# A nanobody against a helical face of a Bacilli transglycosylase

The binder, a 118-residue nanobody, covered a largely helical surface of a transglycosylase from Bacilli, where hydrophobic side chains lay among charged and polar ones. All structures and binding outcomes here came from computational prediction, and none was measured in an assay.

Target sequence: MGTEHQTCMCDECGTMLLVKGCSKVRKHDDGIREHYIKCPRCRTEYTSYYTNADIRRMQQKVKKLFALRATMKKETAFDLYTKKLKEAQKKLEAAMLQLKEEMSTPHPKISEG

Starting binder: QVQLVESGGGLVRPGGSLRLSCAASGSISSFDSMGWYRQAPGKQRELVARITSGGGTDYADSVKGRFTISRDNAKNAVYLQMNSLKPEDTAVYYCNADLERLGLGEYWGQGTQVTVSS

Predicted structure:
Amino acid sequence: MGTEHQTCMCDECGTMLLVKGCSKVRKHDDGIREHYIKCPRCRTEYTSYYTNADIRRMQQKVKKLFALRATMKKETAFDLYTKKLKEAQKKLEAAMLQLKEEMSTPHPKISEG
Amino acid sequence: QVQLVESGGGLVRPGGSLRLSCAASGSISSFDSMGWYRQAPGKQRELVARITSGGGTDYADSVKGRFTISRDNAKNAVYLQMNSLKPEDTAVYYCNADLERLGLGEYWGQGTQVTVSS
Repeated sequence: MGTEHQTCMCDECGTMLLVKGCSKVRKHDDGIREHYIKCPRCRTEYTSYYTNADIRRMQQKVKKLFALRATMKKETAFDLYTKKLKEAQKKLEAAMLQLKEEMSTPHPKISEG
Repeated sequence: QVQLVESGGGLVRPGGSLRLSCAASGSISSFDSMGWYRQAPGKQRELVARITSGGGTDYADSVKGRFTISRDNAKNAVYLQMNSLKPEDTAVYYCNADLERLGLGEYWGQGTQVTVSS
């Protein structure tokens, strides 16, 4: 509902896109999922992010920590969970960035062997 | 239930100013963007102002020149400075954070009431 009316502009051809209608998921080896946007006019693909099983577990942990912190009534508990959230989000972001780099970078060792 | 914490709302006369604050759990540098939306009774929620992680800003036409969004990464907060307030600015103002870079969608605060009245 909330995302079905979001739009963006294709960087290649300038076409305005409905994000939900252009969002796609592609499965790769080793449980990796690629979330991307495909322009219906010029067919250019824009990878948004990749996940693997560990990243998906980290996503659930961050969601759980948000929910738990929202229930904290004492300031010290709220602050503790804020710190836990910051740490969990940094770990998730680092993992997602590393996976995105791995999926985008040619591997010289593969080409040698 | 509360994922973002707004403050700074209140009652103010026309022509007055208010500054809204939104304190985020987690690092605001991890969001694609953060922003402010508002909803008046009987109306749909509308974008007021948005700031990207790179510092780019976007404003509704009705608030350009009067409202300024800013970000303070050290304080982990986003602000909306509202000047020259008008009765039509009366609404509940919501903080929003976009976490799509983390694959987590978006998050909303519970809202803070701004009332502009004589």

Residues were numbered sequentially along each chain, without an antibody numbering scheme. Each step made one swap in the binder and was compared with the incumbent, the best design up to that point.

## CDR3 and the target helices

Carrying L99E, the binder was predicted to be weaker than the starting design. Its CDR3 leucine had packed against target F66, and the variant had no reliable pose. A carboxylate was probably a poor substitute for a hydrocarbon beside that aromatic ring.

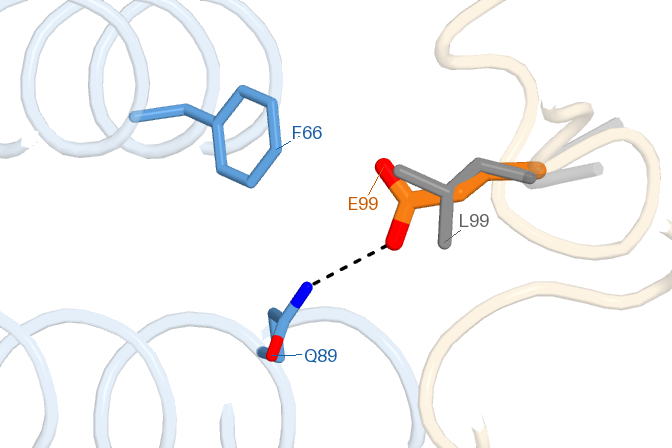
L99E near target F66 and Q89, with the old side chain gray, the new one orange and target residues blue, as in every close-up. Throughout, dashed lines are the polar contacts of just the one model drawn; the text counts only contacts that most of the models share.

The predicted effect of G103W was, in a word, worse. The glycine had only grazed target Y49, Q59 and M96, and with tryptophan the complex could not be placed confidently. The loop may have lacked room for an indole.

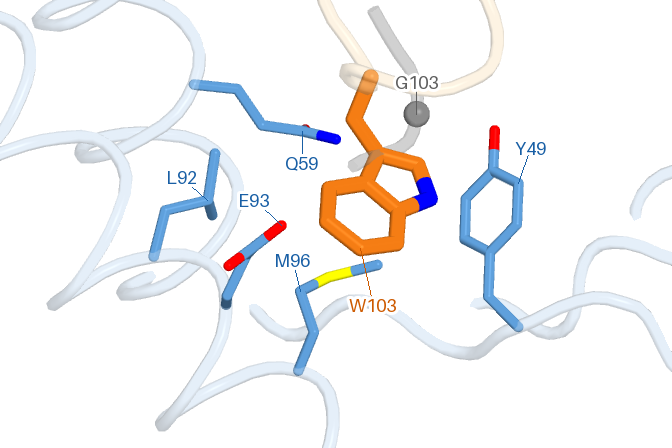
G103W with target Y49, Q59, L92, E93 and M96.

L104H hindered predicted binding. The leucine had rested against target Q59, V62 and K63, whereas histidine gave no dependable arrangement. A flat, polar ring plausibly suited the nonpolar parts of those side chains less well.

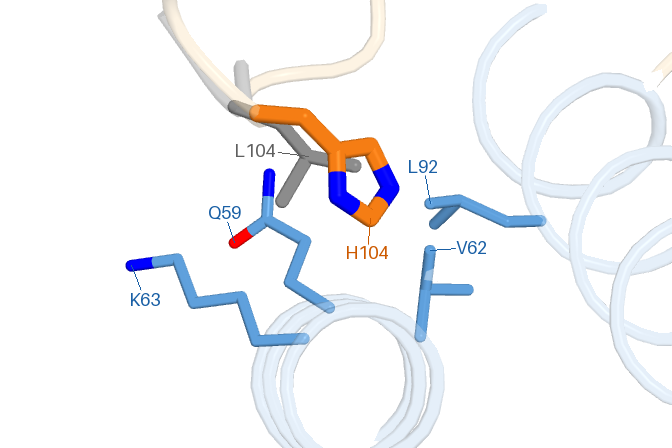
L104H laid onto the earlier design's pose, with target Q59, V62, K63 and L92.

With L104I, binding was expected to decrease, and the pose was again uncertain. Isoleucine kept leucine's size and hydrophobicity but moved the branch closer to the backbone, which suggested that shape mattered at this site.

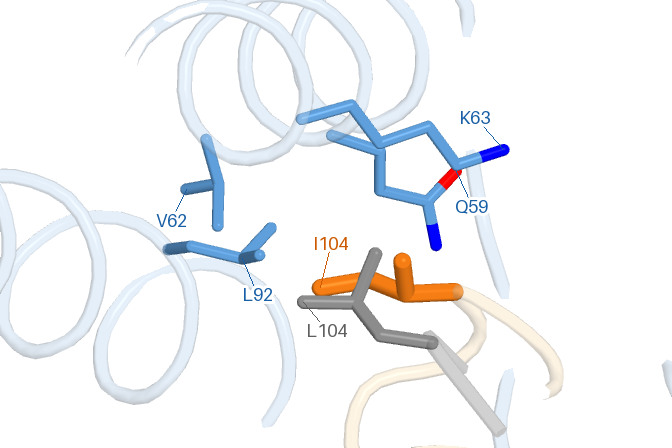
L104I with target Q59, V62, K63 and L92.

## CDR1 and its neighbors on the target

The G26H variant was probably a weaker binder than the incumbent. This CDR1 glycine had lain at the edge of contact with target T82, L85, K86 and Q89, and histidine yielded no trustworthy pose. Crowding or lost backbone freedom could have been responsible.

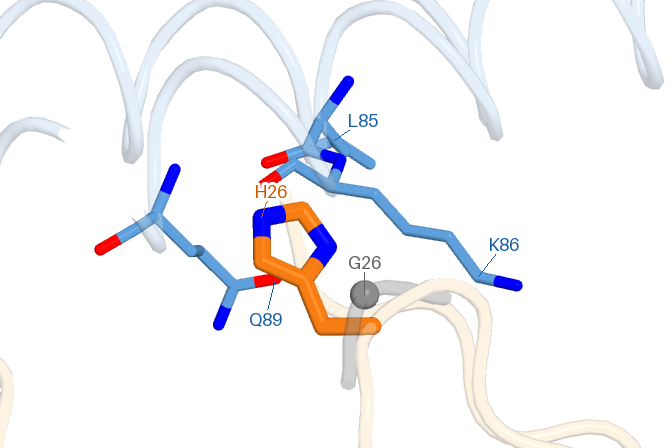
G26H laid onto the earlier design's pose, with target L85, K86 and Q89.

For S30D, the computed verdict was better, and it became the incumbent. The serine had hydrogen-bonded to target E93. In a shifted pose, the aspartate instead packed against target F66 and formed a salt bridge with R69, while binder framework Y37 gained contact with target Q6. The negative charge appeared to favor a placement beside the arginine.

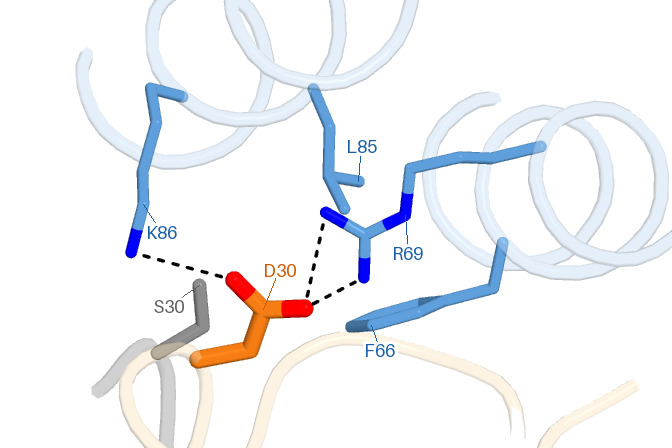
S30D with target F66, R69, L85 and K86, the old binder laid onto the new pose.

## Along the CDR3 loop

G103M greatly hindered predicted binding. In the new incumbent, the glycine backbone hydrogen-bonded to target Q59, but methionine left the pose unresolved. Even a flexible side chain seemed hard to accommodate so close to the helix.

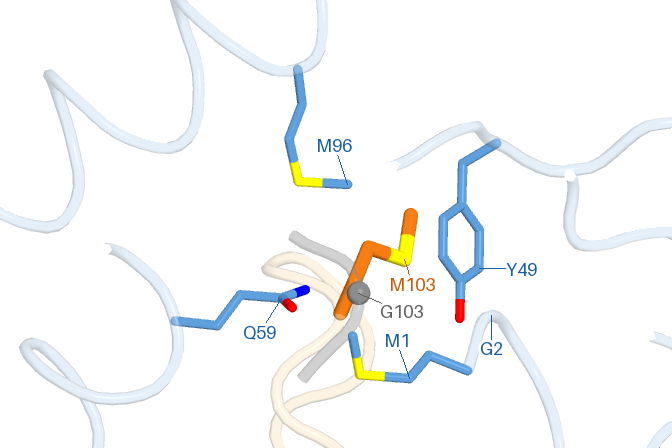
G103M with target M1, G2, Y49, Q59 and M96.

With Y107A, binding was expected to fall sharply, and no reliable complex emerged. The contacts did not explain this: the tyrosine had packed on target F66 in the starting design but had no stable partner in the incumbent. It may have supported the shape of CDR3.

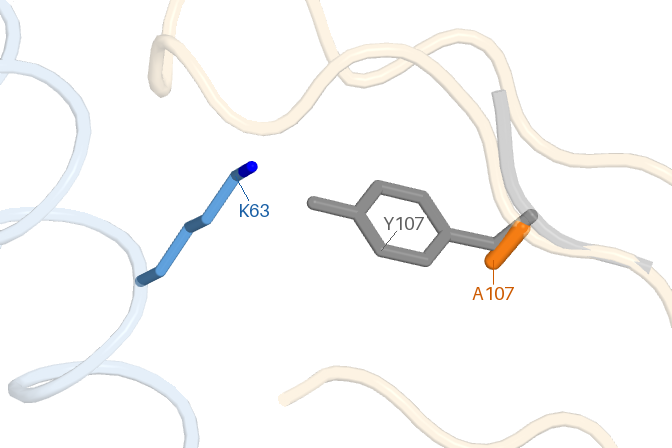
Y107A laid onto the earlier design's pose, with target K63.

Carrying E100N, the binder was probably about as strong as the incumbent, which was retained. The glutamate had brushed target Y49, and the asparagine brushed Y49 and Q6. Elsewhere, binder S29 gained a hydrogen bond to target K86 and binder R45 one to the backbone of target T3, while Y37 lost its Q6 contact. The charge at position 100 appeared dispensable.

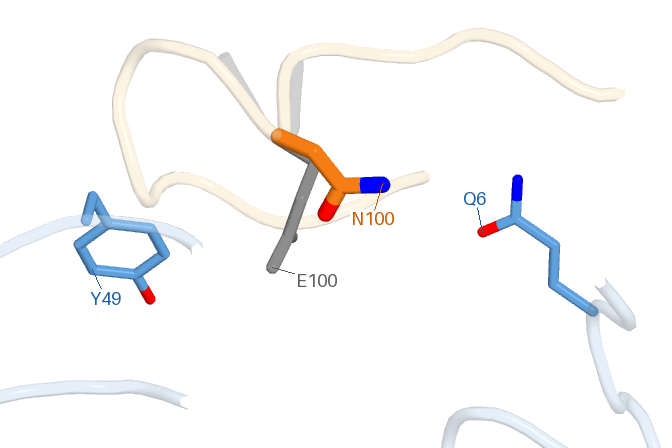
E100N with target Q6 and Y49.

L102W was predicted to be far worse. The leucine had packed against target Q89, L92 and E93 while its backbone hydrogen-bonded to Q59. Tryptophan gave no credible pose, perhaps because its broad rings could not fit that space and preserve the backbone contact.

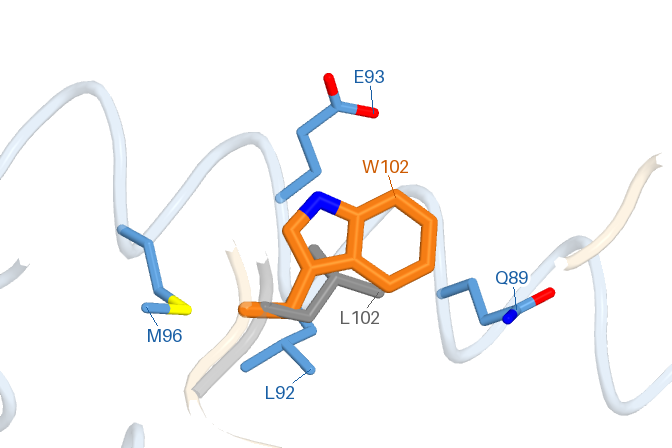
L102W with target Q89, L92, E93 and M96.

## CDR1 near target K86

S29Q was roughly neutral for predicted binding and was not kept. The serine had scarcely reached target K86, and the longer glutamine found no lasting partner. Binder E106 gained a hydrogen bond to target Q6 without evident benefit. Position 29 seemed peripheral to the interface.

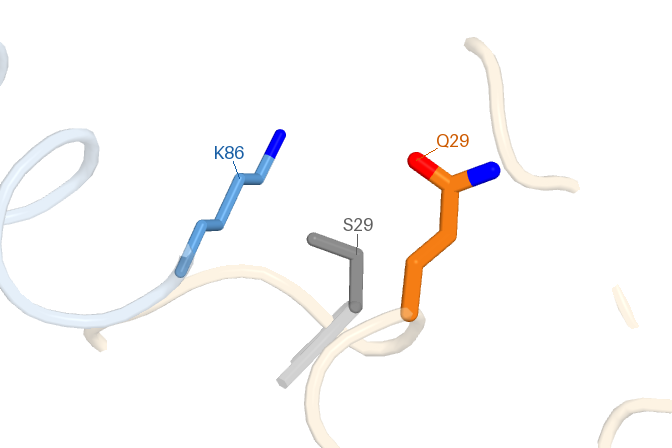
S29Q with target K86.

## The CDR3 tip around target Q59

With G103S, expected binding dropped steeply. The glycine's backbone bond to target Q59 gave way to an undefined pose. Since serine, methionine and tryptophan had all scored below glycine, the position probably needed either very close approach or a backbone conformation that glycine adopts most easily.

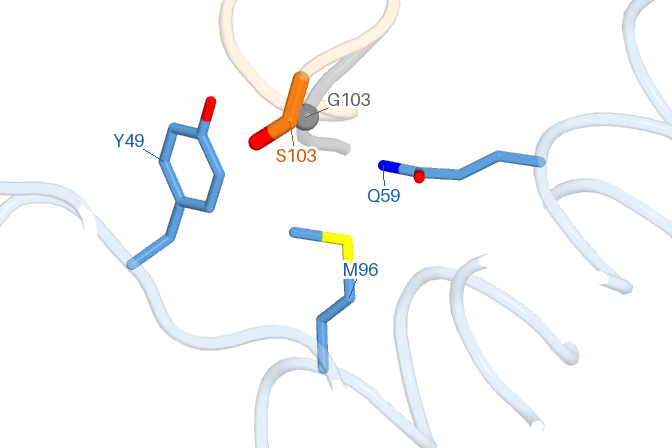
G103S with target Y49, Q59 and M96.

The L104A variant was probably a weaker binder than the incumbent and could not be positioned with confidence. A lone methyl group presumably replaced too little of the leucine's packing against target Q59, V62 and K63.

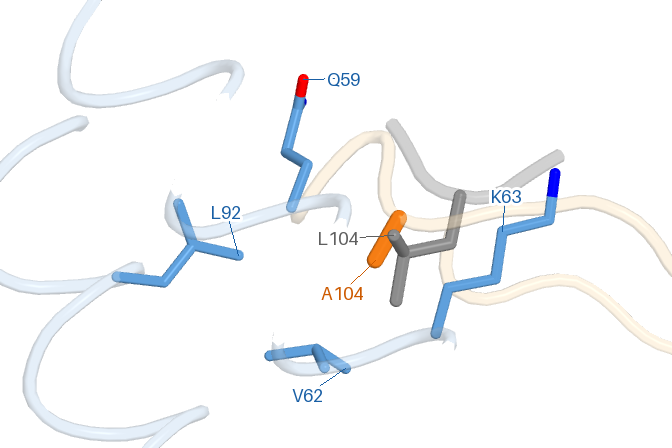
L104A with target Q59, V62, K63 and L92.

For L102F, the computed verdict was much worse. No dependable pose replaced the leucine's fit against target Q89, L92 and E93. Phenylalanine is also hydrophobic, so its larger, rigid shape was the likelier obstacle.

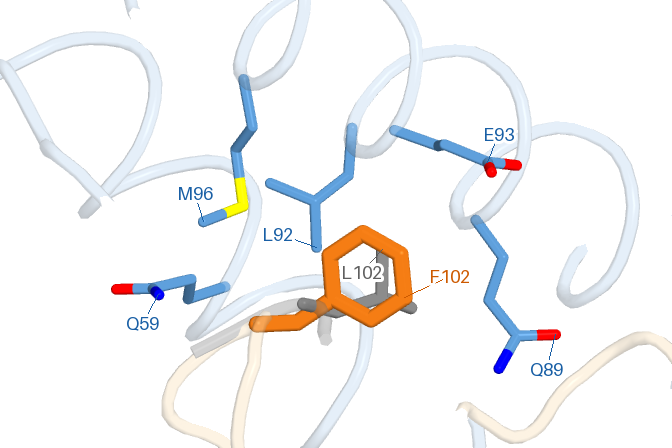
L102F with target Q59, Q89, L92, E93 and M96.

L104D severely hindered predicted binding and left the placement uncertain. The leucine had contacted target K63, but that lysine did not make an acid welcome. The cost of desolvating a carboxylate beside target V62 probably outweighed any attraction.

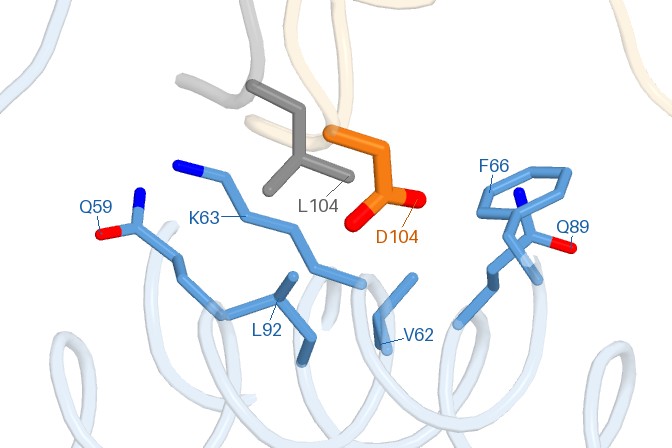
L104D laid onto the earlier design's pose, with target Q59, V62, K63, F66, Q89 and L92.

With L102Y, binding was expected to decrease greatly, again without a settled pose. Tyrosine's hydroxyl offered no rescue near the polar target residues Q89 and E93. Together, the aromatic swaps suggested that this site preferred leucine's compact, aliphatic shape.

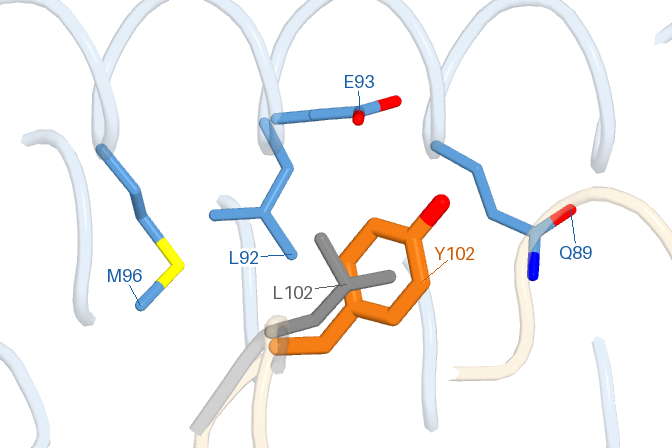
L102Y with target Q89, L92, E93 and M96.

Carrying L104V, the binder was probably stronger, and this swap joined S30D in the incumbent. Valine kept the packing on target V62 and K63 but gave up Q59. The pose shifted, and binder E106 formed a salt bridge with target K20. A shorter hydrophobe may have let the loop settle while still covering more surface than alanine. The larger isoleucine had not helped, although it was tested before S30D was in place.

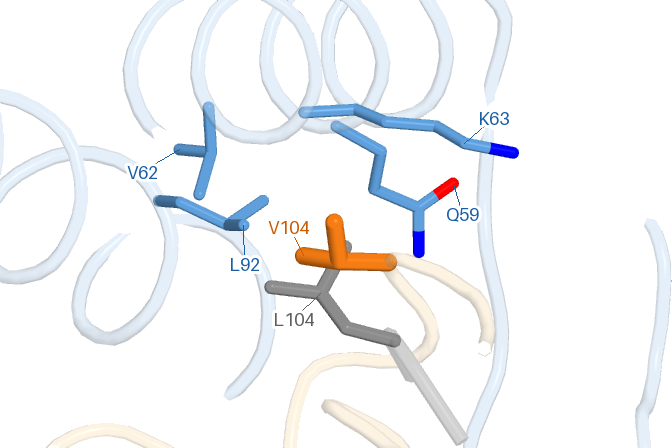
L104V with target Q59, V62, K63 and L92.

## CDR1 beside target F66 and R69

D30E was predicted to be far better and became the incumbent. The aspartate had by then packed on target F66 and formed salt bridges with both R69 and K86. Glutamate kept F66 and R69 but released K86, and the pose shifted again. Binder S25 now packed on target A70, and binder Y107 packed on F66 and hydrogen-bonded to the backbone of target K63, while binder V2 lost its F66 contact. The extra methylene may have preserved the R69 pairing while letting the rest of the binder sit more favorably.

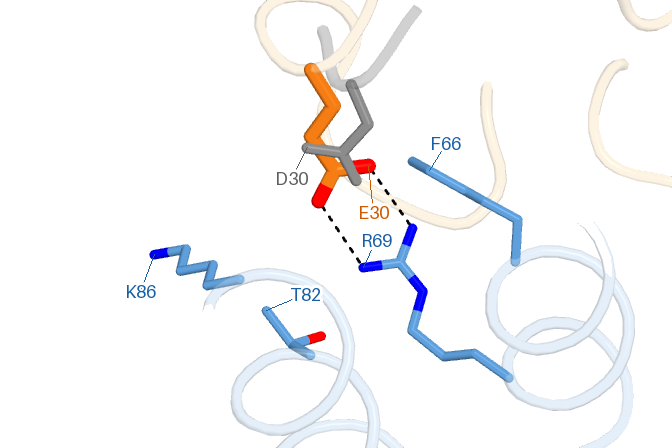
D30E with target F66, R69, T82 and K86.

## The resulting interface

The best design overall differed from the start by S30E, reached through aspartate, and L104V. Its predicted binding was far better than that of the starting design, although the modelled interface was only moderately confident.

Final binder: QVQLVESGGGLVRPGGSLRLSCAASGSISEFDSMGWYRQAPGKQRELVARITSGGGTDYADSVKGRFTISRDNAKNAVYLQMNSLKPEDTAVYYCNADLERLGVGEYWGQGTQVTVSS

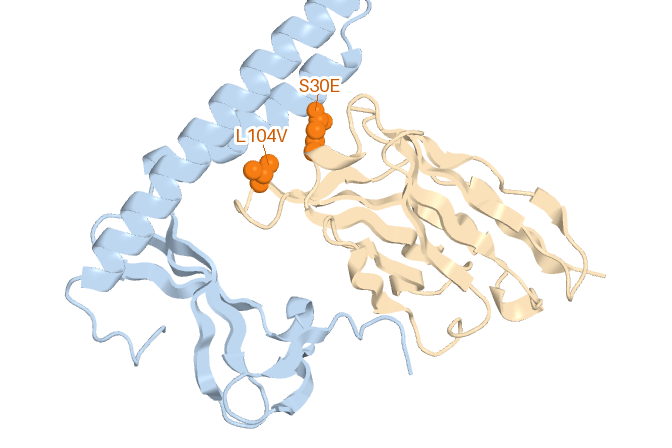
The whole final complex, with the target pale blue, the binder pale orange and the side chains that differ from the start as orange spheres.

## What the predictions favored on this target

Target F66 was a hub, contacted by binder E30, F31, L99 and Y107. The predictions favored an acid at binder position 30 to pair with target R69, with glutamate ahead of aspartate. They also favored leucine over glutamate at 99 and tyrosine over alanine at 107.

At the CDR3 tip, they favored leucine at 102 against target L92, E93 and M96, glycine at 103, and valine at 104 against target V62 and K63. The backbones of binder residues 102 and 103 both hydrogen-bonded to target Q59. Salt bridges from binder R101 to target E93 and from binder E106 to target K20 added to the interface, as did packing of binder L47 and D58 on target Q6, but these positions were never varied.

The predictions argued against aromatics at binder position 102, any tested replacement of G103, and histidine at 26. At 104, they disfavored polar or acidic side chains, alanine and, in the starting background, isoleucine. Positions 29 and 100 each tolerated a polar swap without predicted gain.